# Designing a minibinder against a DUF1894 domain-containing protein

The target is a DUF1894 domain-containing protein, or possibly one domain of it. The site spans several β-strands and their adjoining loops, and mixes hydrophobic side chains with charged ones.

Target sequence: MAEPSFTIPVRPTRTYPYSGGVEYEGETLFRLVPDAERSNDDLADLVETVLAAGPYRYGDFLNLPMALYLVRDEETHDVFRVSIRSGCIRFHVLPETDSEGLRAMYERIDDRTDVDWQVECETSEQ

Starting binder, 83 residues: GIIKETKELETQTFNVSKEELIDGVPEIIKYSFGVKASLLKIKIEKIEKNIYRVTVTAIKKDKNGKIIKESTFILIFTLHKRQ

In silico complex, binder last:
């Protein structure tokens, strides 16, 4: 299986067309699909372990039907979001996200388990 | 026709700035509420210390760029910082 590169083919845009407003268009994310079935709770525990042990500052959103984390990698200076849904870990690209930060977190996740991950990129412009 | 919905949420996060809150909204709208949209218009207003009202207009366009659905969500965030 080829090593995932996390090459970002297209970025969402964030613009400020008027005072007090922000407009978002587009979407890019990477799905990390485990080769063996895992519960969302198990995946969330894995992700939180990586976030706690790594060079991350992070927060979460509560009262949602899924885990959602806001992540800043203090070594690469990247920002991105991580969500867990339907037995998959998802890395969400922000306009400033760099592939290095995504790959670094992926490697830390992969190092903590024997799971073989398939990484799939999804965009609004495929 | 405009479809308007109001959702209220409380969020607990670390080191969340106003900019970081705004960057989280697309995920919340698209995946937590199941809304399909090609464009999100987001307005954020501080109500009180660490309490923000976020108004989101989610717009879905057809292949020709014509608006076929427009929904409005009002989200209330209470931001916290853990020790």
């Amino acid at each position: 299986m080829a090593e995932p590169s996390f090459t970002i083919p297209v970025r969402p845009t964030r613009t400020y067309p008027y005072s007090g407003g922000v407009e978002y268009e587009g979407e890019t994310l990477f799905r990390l699909v485990p080769d063996a079935e895992r519960s969302n709770d198990d995946l969330a525990d894995l992700v939180e372990t990586v976030l706690a042990a790594g060079p991350y500052r992070y927060g979460d959103f509560l009262n949602l039907p899924m885990a959602l984390y806001l992540v800043r990698d203090e070594e690469t200076h990247d920002v991105f979001r991580v969500s867990i849904r339907s037995g998959c870990i998802r890395f969400h690209v922000l306009p400033e996200t760099d592939s290095e930060g995504l790959r670094a977190m992926y490697e830390r996740i992969d190092d903590r388990t024997d799971v073989d991950w398939q990484v799939e990129c999804e965009t609004s412009e495929q | 026709g405009i479809i308007k919905e109001t959702k209220e949420l409380e969020t607990q996060t670390f080191n969340v700035s106003k900019e970081e809150l705004i960057d989280g909204v697309p995920e919340i709208i698209k995946y937590s509420f199941g809304v399909k949209a090609s464009l999100l218009k987001i307005k954020i207003e501080k109500i009180e210390k660490n309490i923000y009202r976020v108004t989101v207009t989610a717009i879905k366009k057809d292949k020709n760029g014509k608006i076929i659905k427009e929904s409005t969500f009002i989200l209330i965030f209470t931001l916290h910082k853990r020790q």

At the start, binder helix 1 lies across the site, strand 1 runs past target Phe61, and strand 2 pairs with the backbone of target Val22 and Tyr24. Every structure and binding effect described here is computed rather than measured. Each trial mutates the best binder so far, called the incumbent.

## Trial 1

Q: Leu39 and Lys41, on binder strand 2, both rest against target Glu23. What follows from Leu39 to Ile and Lys41 to Ile?

A: Predicted binding is weaker. The binder shifts, Ile39 pairs with the backbone of target Val22, and Ile41 has no lasting contact. Strand 1 loses some packing on target Phe61 and Leu62, so the altered pairing may cost contacts elsewhere.

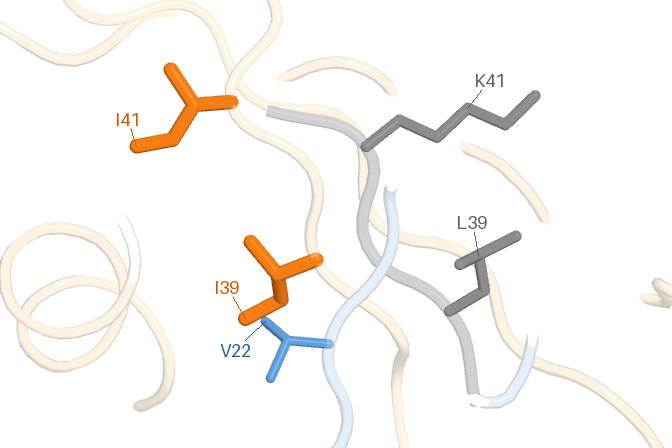
Leu39 to Ile and Lys41 to Ile, overlaid in the new pose, with old side chains gray, new ones orange and target Val22 blue. These views use one predicted model apiece and draw its polar contacts as dashes; the description keeps to bonds found in a majority of the models.

## Trial 2

Q: Helix residue Glu20 forms a salt bridge with target Arg72, while strand residues Phe14 and Ser38 graze the target near Gly59 and Glu25, respectively. How do Phe14 to Ile, Glu20 to Arg and Ser38 to Gln fare?

A: The calculation disfavors them and cannot place the binder reliably. Repulsion between Arg20 and target Arg72 is plausible, but no mutation can be singled out.

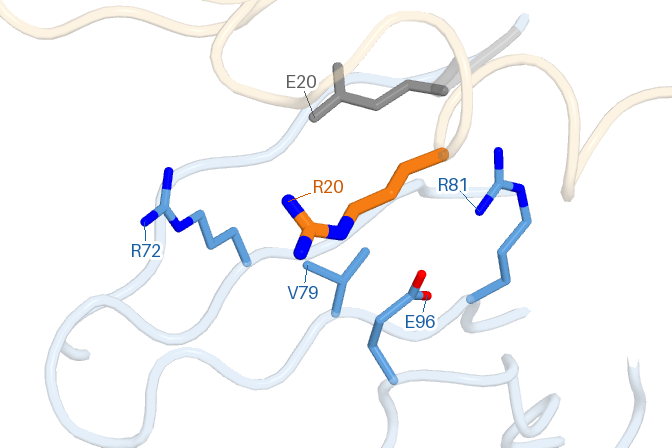
Glu20 to Arg, with target Arg72, Val79, Arg81 and Glu96.

## Trial 3

Q: On strand 1, Thr11 touches target Phe61 and Gln12 touches target Leu62. Helix residue Tyr31 lies against target Met66, Arg85 and His92. What about Thr11 to Ile, Gln12 to Leu and Tyr31 to Asp?

A: Predicted binding is stronger, and all three enter the incumbent. Ile11 keeps the Phe61 contact, and Leu12 brushes target Asp60. Asp31 still touches Met66 and forms salt bridges with target Arg85 and Arg90. An acid between two arginines is a likely benefit, though it is not tested alone.

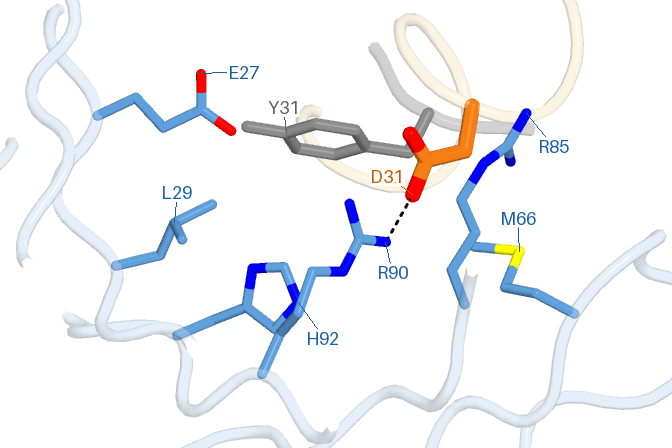
Tyr31 to Asp, with target Met66, Arg85, Arg90 and His92.

## Trial 4

Q: In the helix, Glu19 has no regular partner, and Ile28 nestles against target Leu64 and Leu68. Lys43, on strand 2, skims target Gly20. What do Glu19 to Arg, Ile28 to Phe and Lys43 to His do?

A: They are strongly disfavored. In a shifted pose, Arg19 hydrogen-bonds to target Tyr16 but approaches target Arg14, Phe28 meets target Leu64 and Pro65, and His43 is unengaged. Charge repulsion and the bulky ring may both displace the helix.

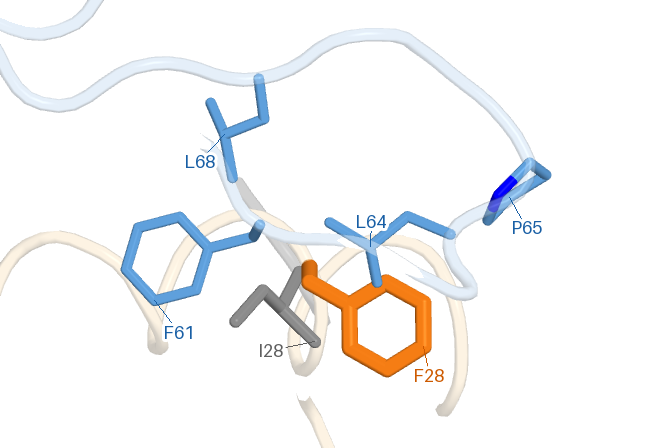
Ile28 to Phe, with target Phe61, Leu64, Pro65 and Leu68.

## Trial 5

Q: Thr13, on strand 1, makes no lasting contact. On strand 2, Leu39 lightly touches target Glu23 through Glu25, and Lys43 skims target Gly20. Where do Thr13 to Val, Leu39 to Val and Lys43 to Arg lead?

A: The calculation favors this set, which becomes the incumbent. Val13 packs against target Phe61 and Val39 against target Glu23 and Glu25, while Arg43 stays marginal. Valine suits β-strands, and replacing threonine's hydroxyl with a methyl probably suits the aromatic neighbor.

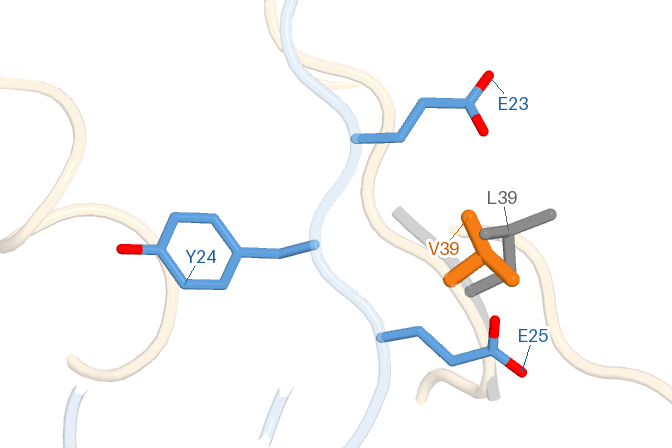
Leu39 to Val, with target Glu23, Tyr24 and Glu25.

## Trial 6

Q: Target Tyr24 contacts helix residue Pro26 and shares a backbone hydrogen bond with Leu40 of strand 2. What happens with Pro26 to Ser and Leu40 to Asp?

A: Predicted binding is much weaker. The binder docks differently: Ser26 still touches Tyr24, but Asp40 loses the backbone bond. Aspartate is a poor strand former, which may undermine the pairing.

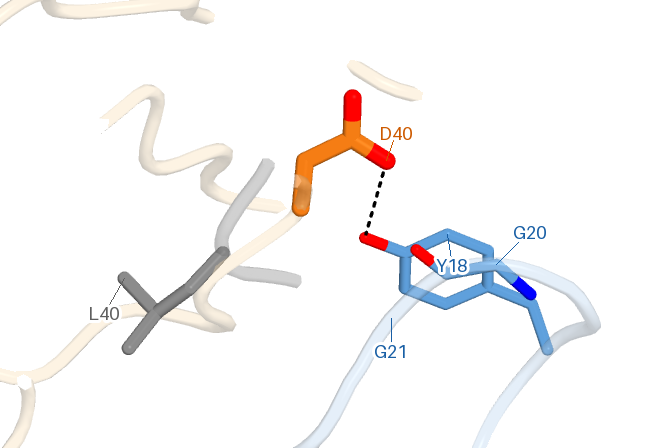
Leu40 to Asp, overlaid in the new pose, with target Tyr18, Gly20 and Gly21.

## Trial 7

Q: In the helix, Asp31 bridges target Arg85 and Arg90, and Ser32 grazes target Leu64 and Pro65. How are Asp31 to Pro and Ser32 to Asp received?

A: The calculation heavily disfavors them. Neither new residue holds a contact, the binder shifts, and Leu12 loses a backbone bond to target Leu62. Proline removes the charge and may distort the helix, and the acid next door does not recover the salt bridges.

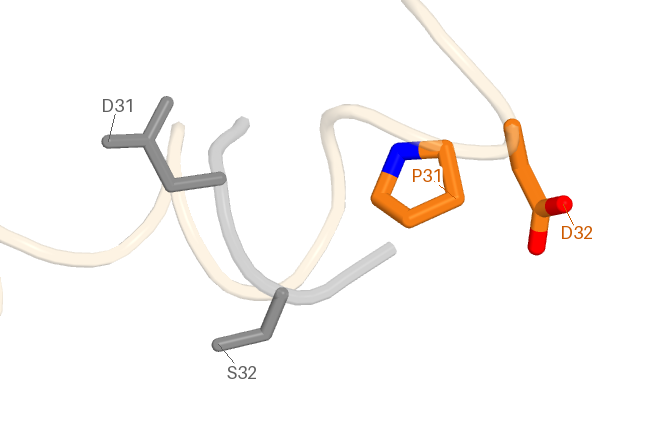
Asp31 to Pro and Ser32 to Asp, overlaid in the new pose, with no target residue close enough to draw.

## Trial 8

Q: Loop residue Asn15 brushes target Tyr58 and Gly59. On strand 2, Leu40 and Ile42 pair with target Tyr24 and Val22, and Ile42 packs against both. What comes of Asn15 to Gln, Leu40 to Val and Ile42 to Leu?

A: The result is much weaker predicted binding. In a different pose, Gln15 grazes target Arg72, Val40 meets target Tyr18, and Leu42 pairs with target Gly20. Even conservative changes of shape appear able to alter how the strands align.

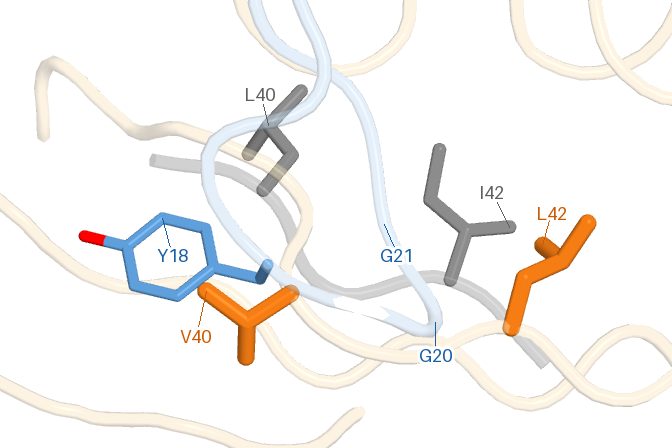
Leu40 to Val and Ile42 to Leu, overlaid in the new pose, with target Tyr18, Gly20 and Gly21.

## Trial 9

Q: Phe14, on strand 1, pairs with the backbone of target Asp60 and leans on target Leu62. Asp31 holds its two target arginines, and Arg43 skims target Gly20 and Gly21. What of Phe14 to Asn, Asp31 to Glu and Arg43 to Gln?

A: This combination is disfavored. Glu31 preserves the salt bridges and Gln43 reaches target Tyr18. Asn14 trades the Leu62 packing for another hydrogen bond to Asp60, which loses its salt bridge to binder Arg82. The cost may lie in that exchange or in the longer acid.

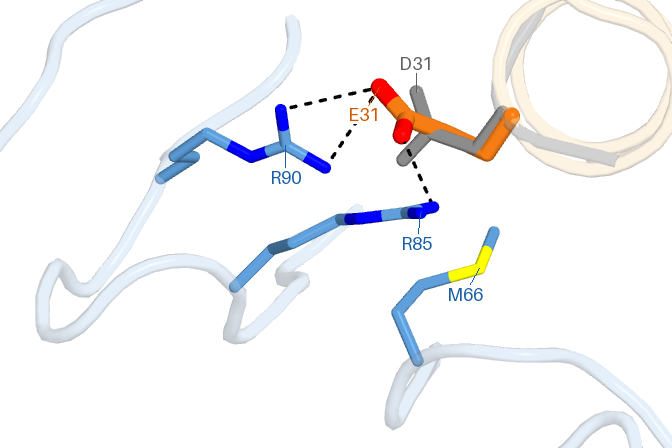
Asp31 to Glu, with target Met66, Arg85 and Arg90.

## Trial 10

Q: Glu10, on strand 1, only just reaches target Asn63, and helix residue Gly24 sits loosely over target Phe61, Leu68 and Arg81. How do Glu10 to His and Gly24 to Ala fare?

A: Predicted binding is stronger, and both are carried forward. His10 remains peripheral, while Ala24 packs against Phe61. Binder Glu27 gains bonds to target Arg81 and Ser83, although some helix packing is lost. The added methyl plausibly fills a small gap and steadies the helix, but His10 may also contribute.

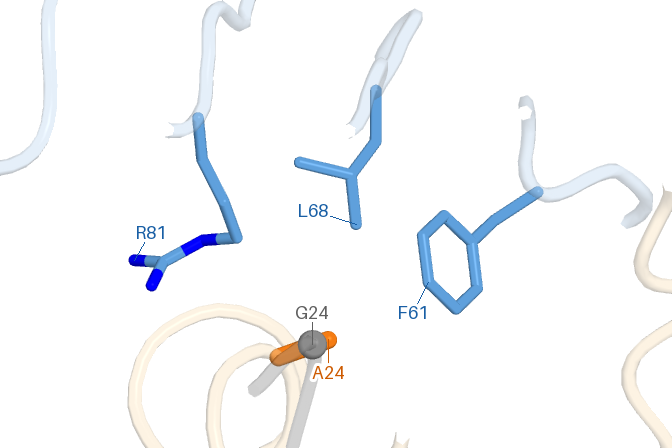
Gly24 to Ala, with target Phe61, Leu68 and Arg81.

## Trial 11

Q: Loop residues Ile3 and Lys36, and Thr57 on strand 3, have no regular target partners. What follows from Ile3 to Ser, Lys36 to Pro and Thr57 to Ile?

A: The calculation strongly disfavors them. The new residues are equally unengaged, so contacts do not explain the result. An effect on the binder's fold is possible.

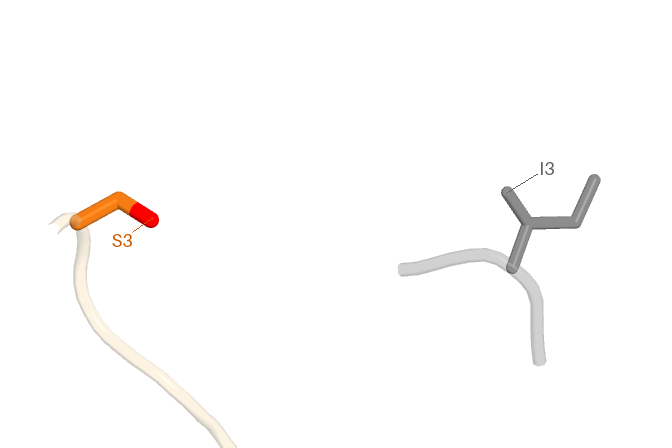
Ile3 to Ser, overlaid in the new pose, with no target residue within drawing range.

## Trial 12

Q: Helix residue Glu20 touches target Leu70 and bridges to target Arg72, while loop residue Ala37 makes no steady contact. What do Glu20 to Ser and Ala37 to Gly do?

A: Predicted binding is essentially unchanged, and the incumbent stays. Ser20 merely brushes Leu70 and Gly37 finds no partner, suggesting that the Arg72 salt bridge is dispensable.

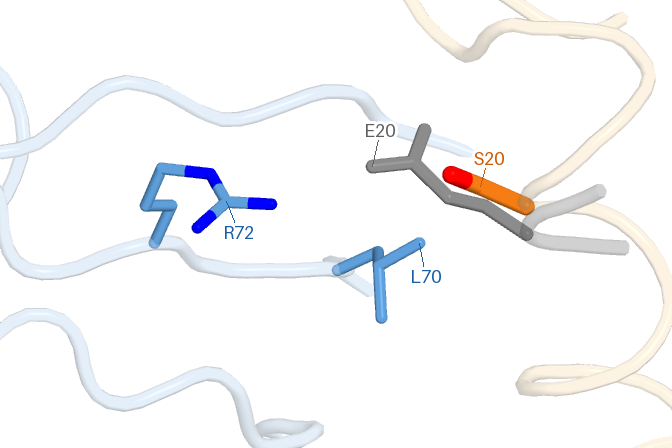
Glu20 to Ser, with target Leu70 and Arg72.

## Trial 13

Q: Beside Glu20 and its salt bridge, helix residues Leu21 and Ile22 respectively graze target Phe61 and rest on target Val22. What about Glu20 to Ala, Leu21 to Pro and Ile22 to Phe?

A: Binding is predicted to be far weaker. The binder shifts, Ala20 and Pro21 lose contact, and Phe22 only skims target Tyr24. Since serine seems tolerated at position 20, a helix-distorting proline or the larger ring is the likelier cause.

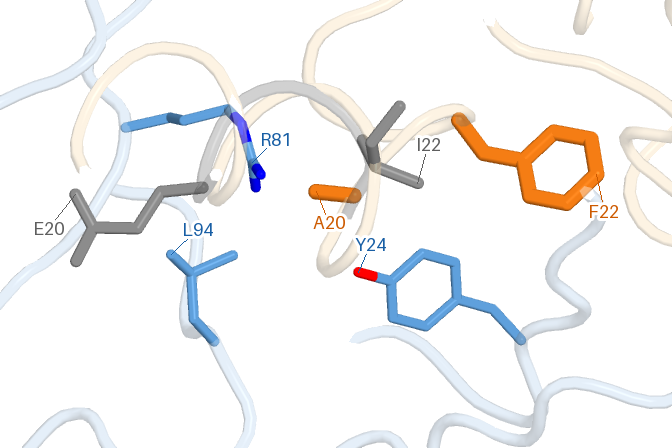
Glu20 to Ala and Ile22 to Phe, overlaid in the new pose, with target Tyr24, Arg81 and Leu94.

## Trial 14

Q: Helix residue Ile28 contacts target Leu64 and Leu68. On strand 2, Ser38 brushes target Tyr24 through Gly26, and Ile42 pairs with target Val22. Where do Ile28 to Asp, Ser38 to Gln and Ile42 to Leu lead?

A: They are heavily disfavored, and no dependable pose emerges. Burying a charge among leucines is probably costly, although both other mutations also appear in earlier disfavored sets.

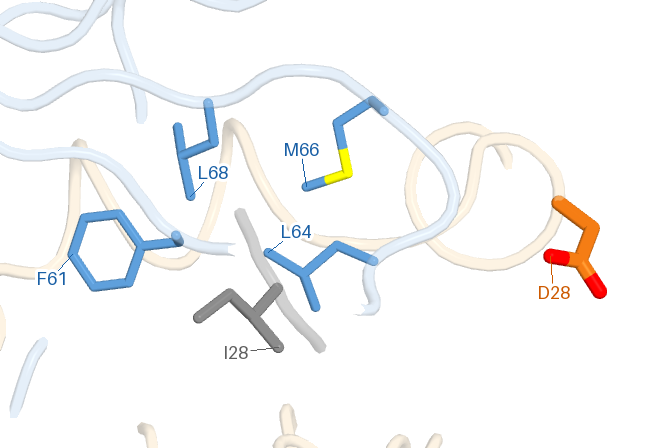
Ile28 to Asp, laid onto the earlier pose, with target Phe61, Leu64, Met66 and Leu68.

## Trial 15

Q: Leu40, on strand 2, pairs with target Tyr24, and Phe77, on strand 4, meets target Phe61. What happens with Leu40 to Glu and Phe77 to Tyr?

A: Predicted binding is much weaker. Glu40 loses the pairing and just grazes target Tyr18, while Tyr77 leaves Phe61. Both mutations add polarity where hydrophobic side chains may be needed.

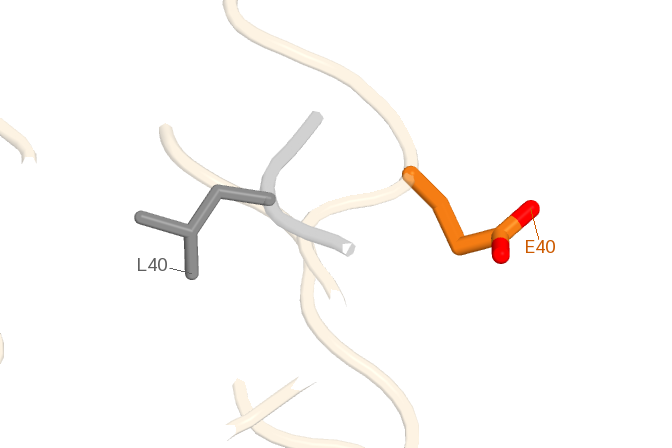
Leu40 to Glu, overlaid in the new pose, with no target residue near enough to show.

## Trial 16

Q: Helix residue Asp31 forms salt bridges with target Arg85 and Arg90, as loop residue Arg82 does with target Asp60. What comes of Asp31 to Pro and Arg82 to Pro?

A: The calculation disfavors the pair. Pro31 still touches target Met66 and Arg85, and Pro82 is unengaged. Losing the salt bridges at both positions is a likely cause.

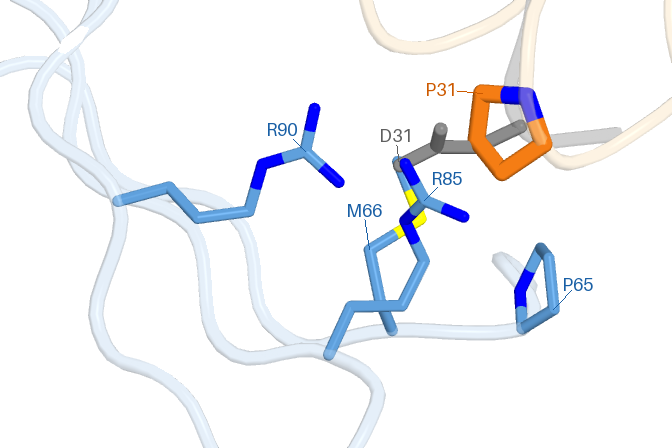
Asp31 to Pro, with target Pro65, Met66, Arg85 and Arg90.

## Trial 17

Q: In the binder's helix, Pro26 rests on target Tyr24, and Glu27 bonds with target Arg81, Ser83, Arg90 and His92. Phe77 meets target Phe61. How do Pro26 to Val, Glu27 to Lys and Phe77 to Met fare?

A: Predicted binding is far weaker. Val26 and Met77 keep those partners in a shifted pose, but Lys27 loses the polar network and sits beside positive Arg81. The charge reversal is the most plausible cause.

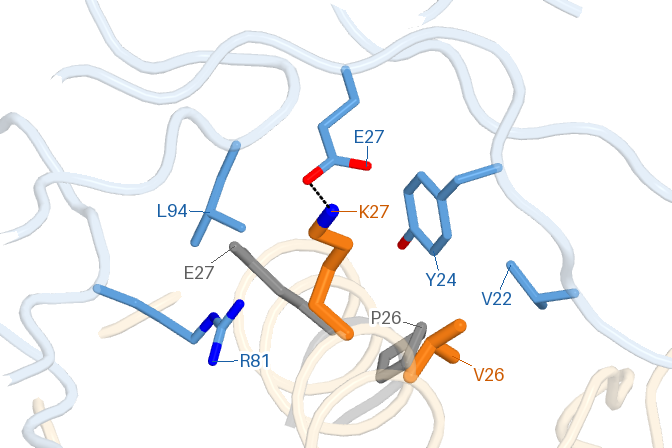
Binder Glu27 to Lys and Pro26 to Val, overlaid in the new pose, with target Val22, Tyr24, Glu27, Arg81 and Leu94.

## What this target wants from a binder

The best design combines the mutations of trials 3, 5 and 10, and its predicted binding is much stronger than that of the starting binder.

Final sequence: GIIKETKELHILVFNVSKEELIDAVPEIIKDSFGVKASVLKIRIEKIEKNIYRVTVTAIKKDKNGKIIKESTFILIFTLHKRQ

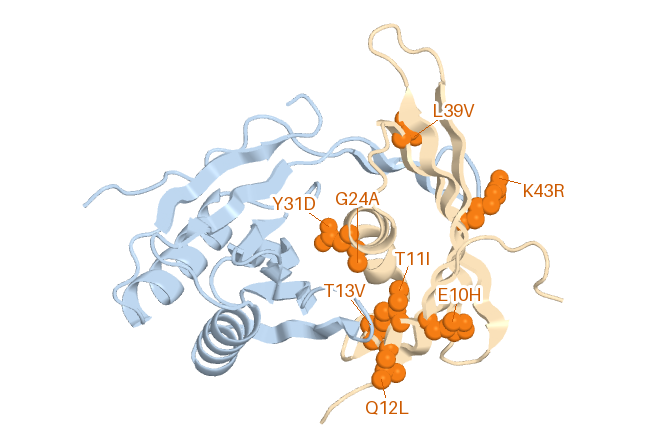
The final complex, with the target pale blue, the binder pale orange and side chains that differ from the start as orange spheres.

Because the mutations come in groups, preferences at single positions are inferences. The predictions favor acids on the helix facing target Arg81, Arg85 and Arg90, namely binder Glu27 and Asp31. Around target Phe61, Leu62, Leu64 and Leu68, they favor a hydrophobic cover of binder Ile11, Val13, Phe14, Ile28 and Phe77, with a small alanine at position 24.

They also favor backbone pairing on both flanks. Binder Leu12 and Phe14 pair with target Leu62 and Asp60, and binder Leu40 and Ile42 with target Tyr24 and Val22, with Val39 packing alongside. The salt bridge from binder Glu20 appears optional.

The calculation disfavors designs with a positive charge at binder position 27, an acid or aromatic ring at 28, an acid at 40, or proline at 21 or 31. It also disfavors changes that realign strand 2, and even mutations away from the interface can carry a large predicted cost.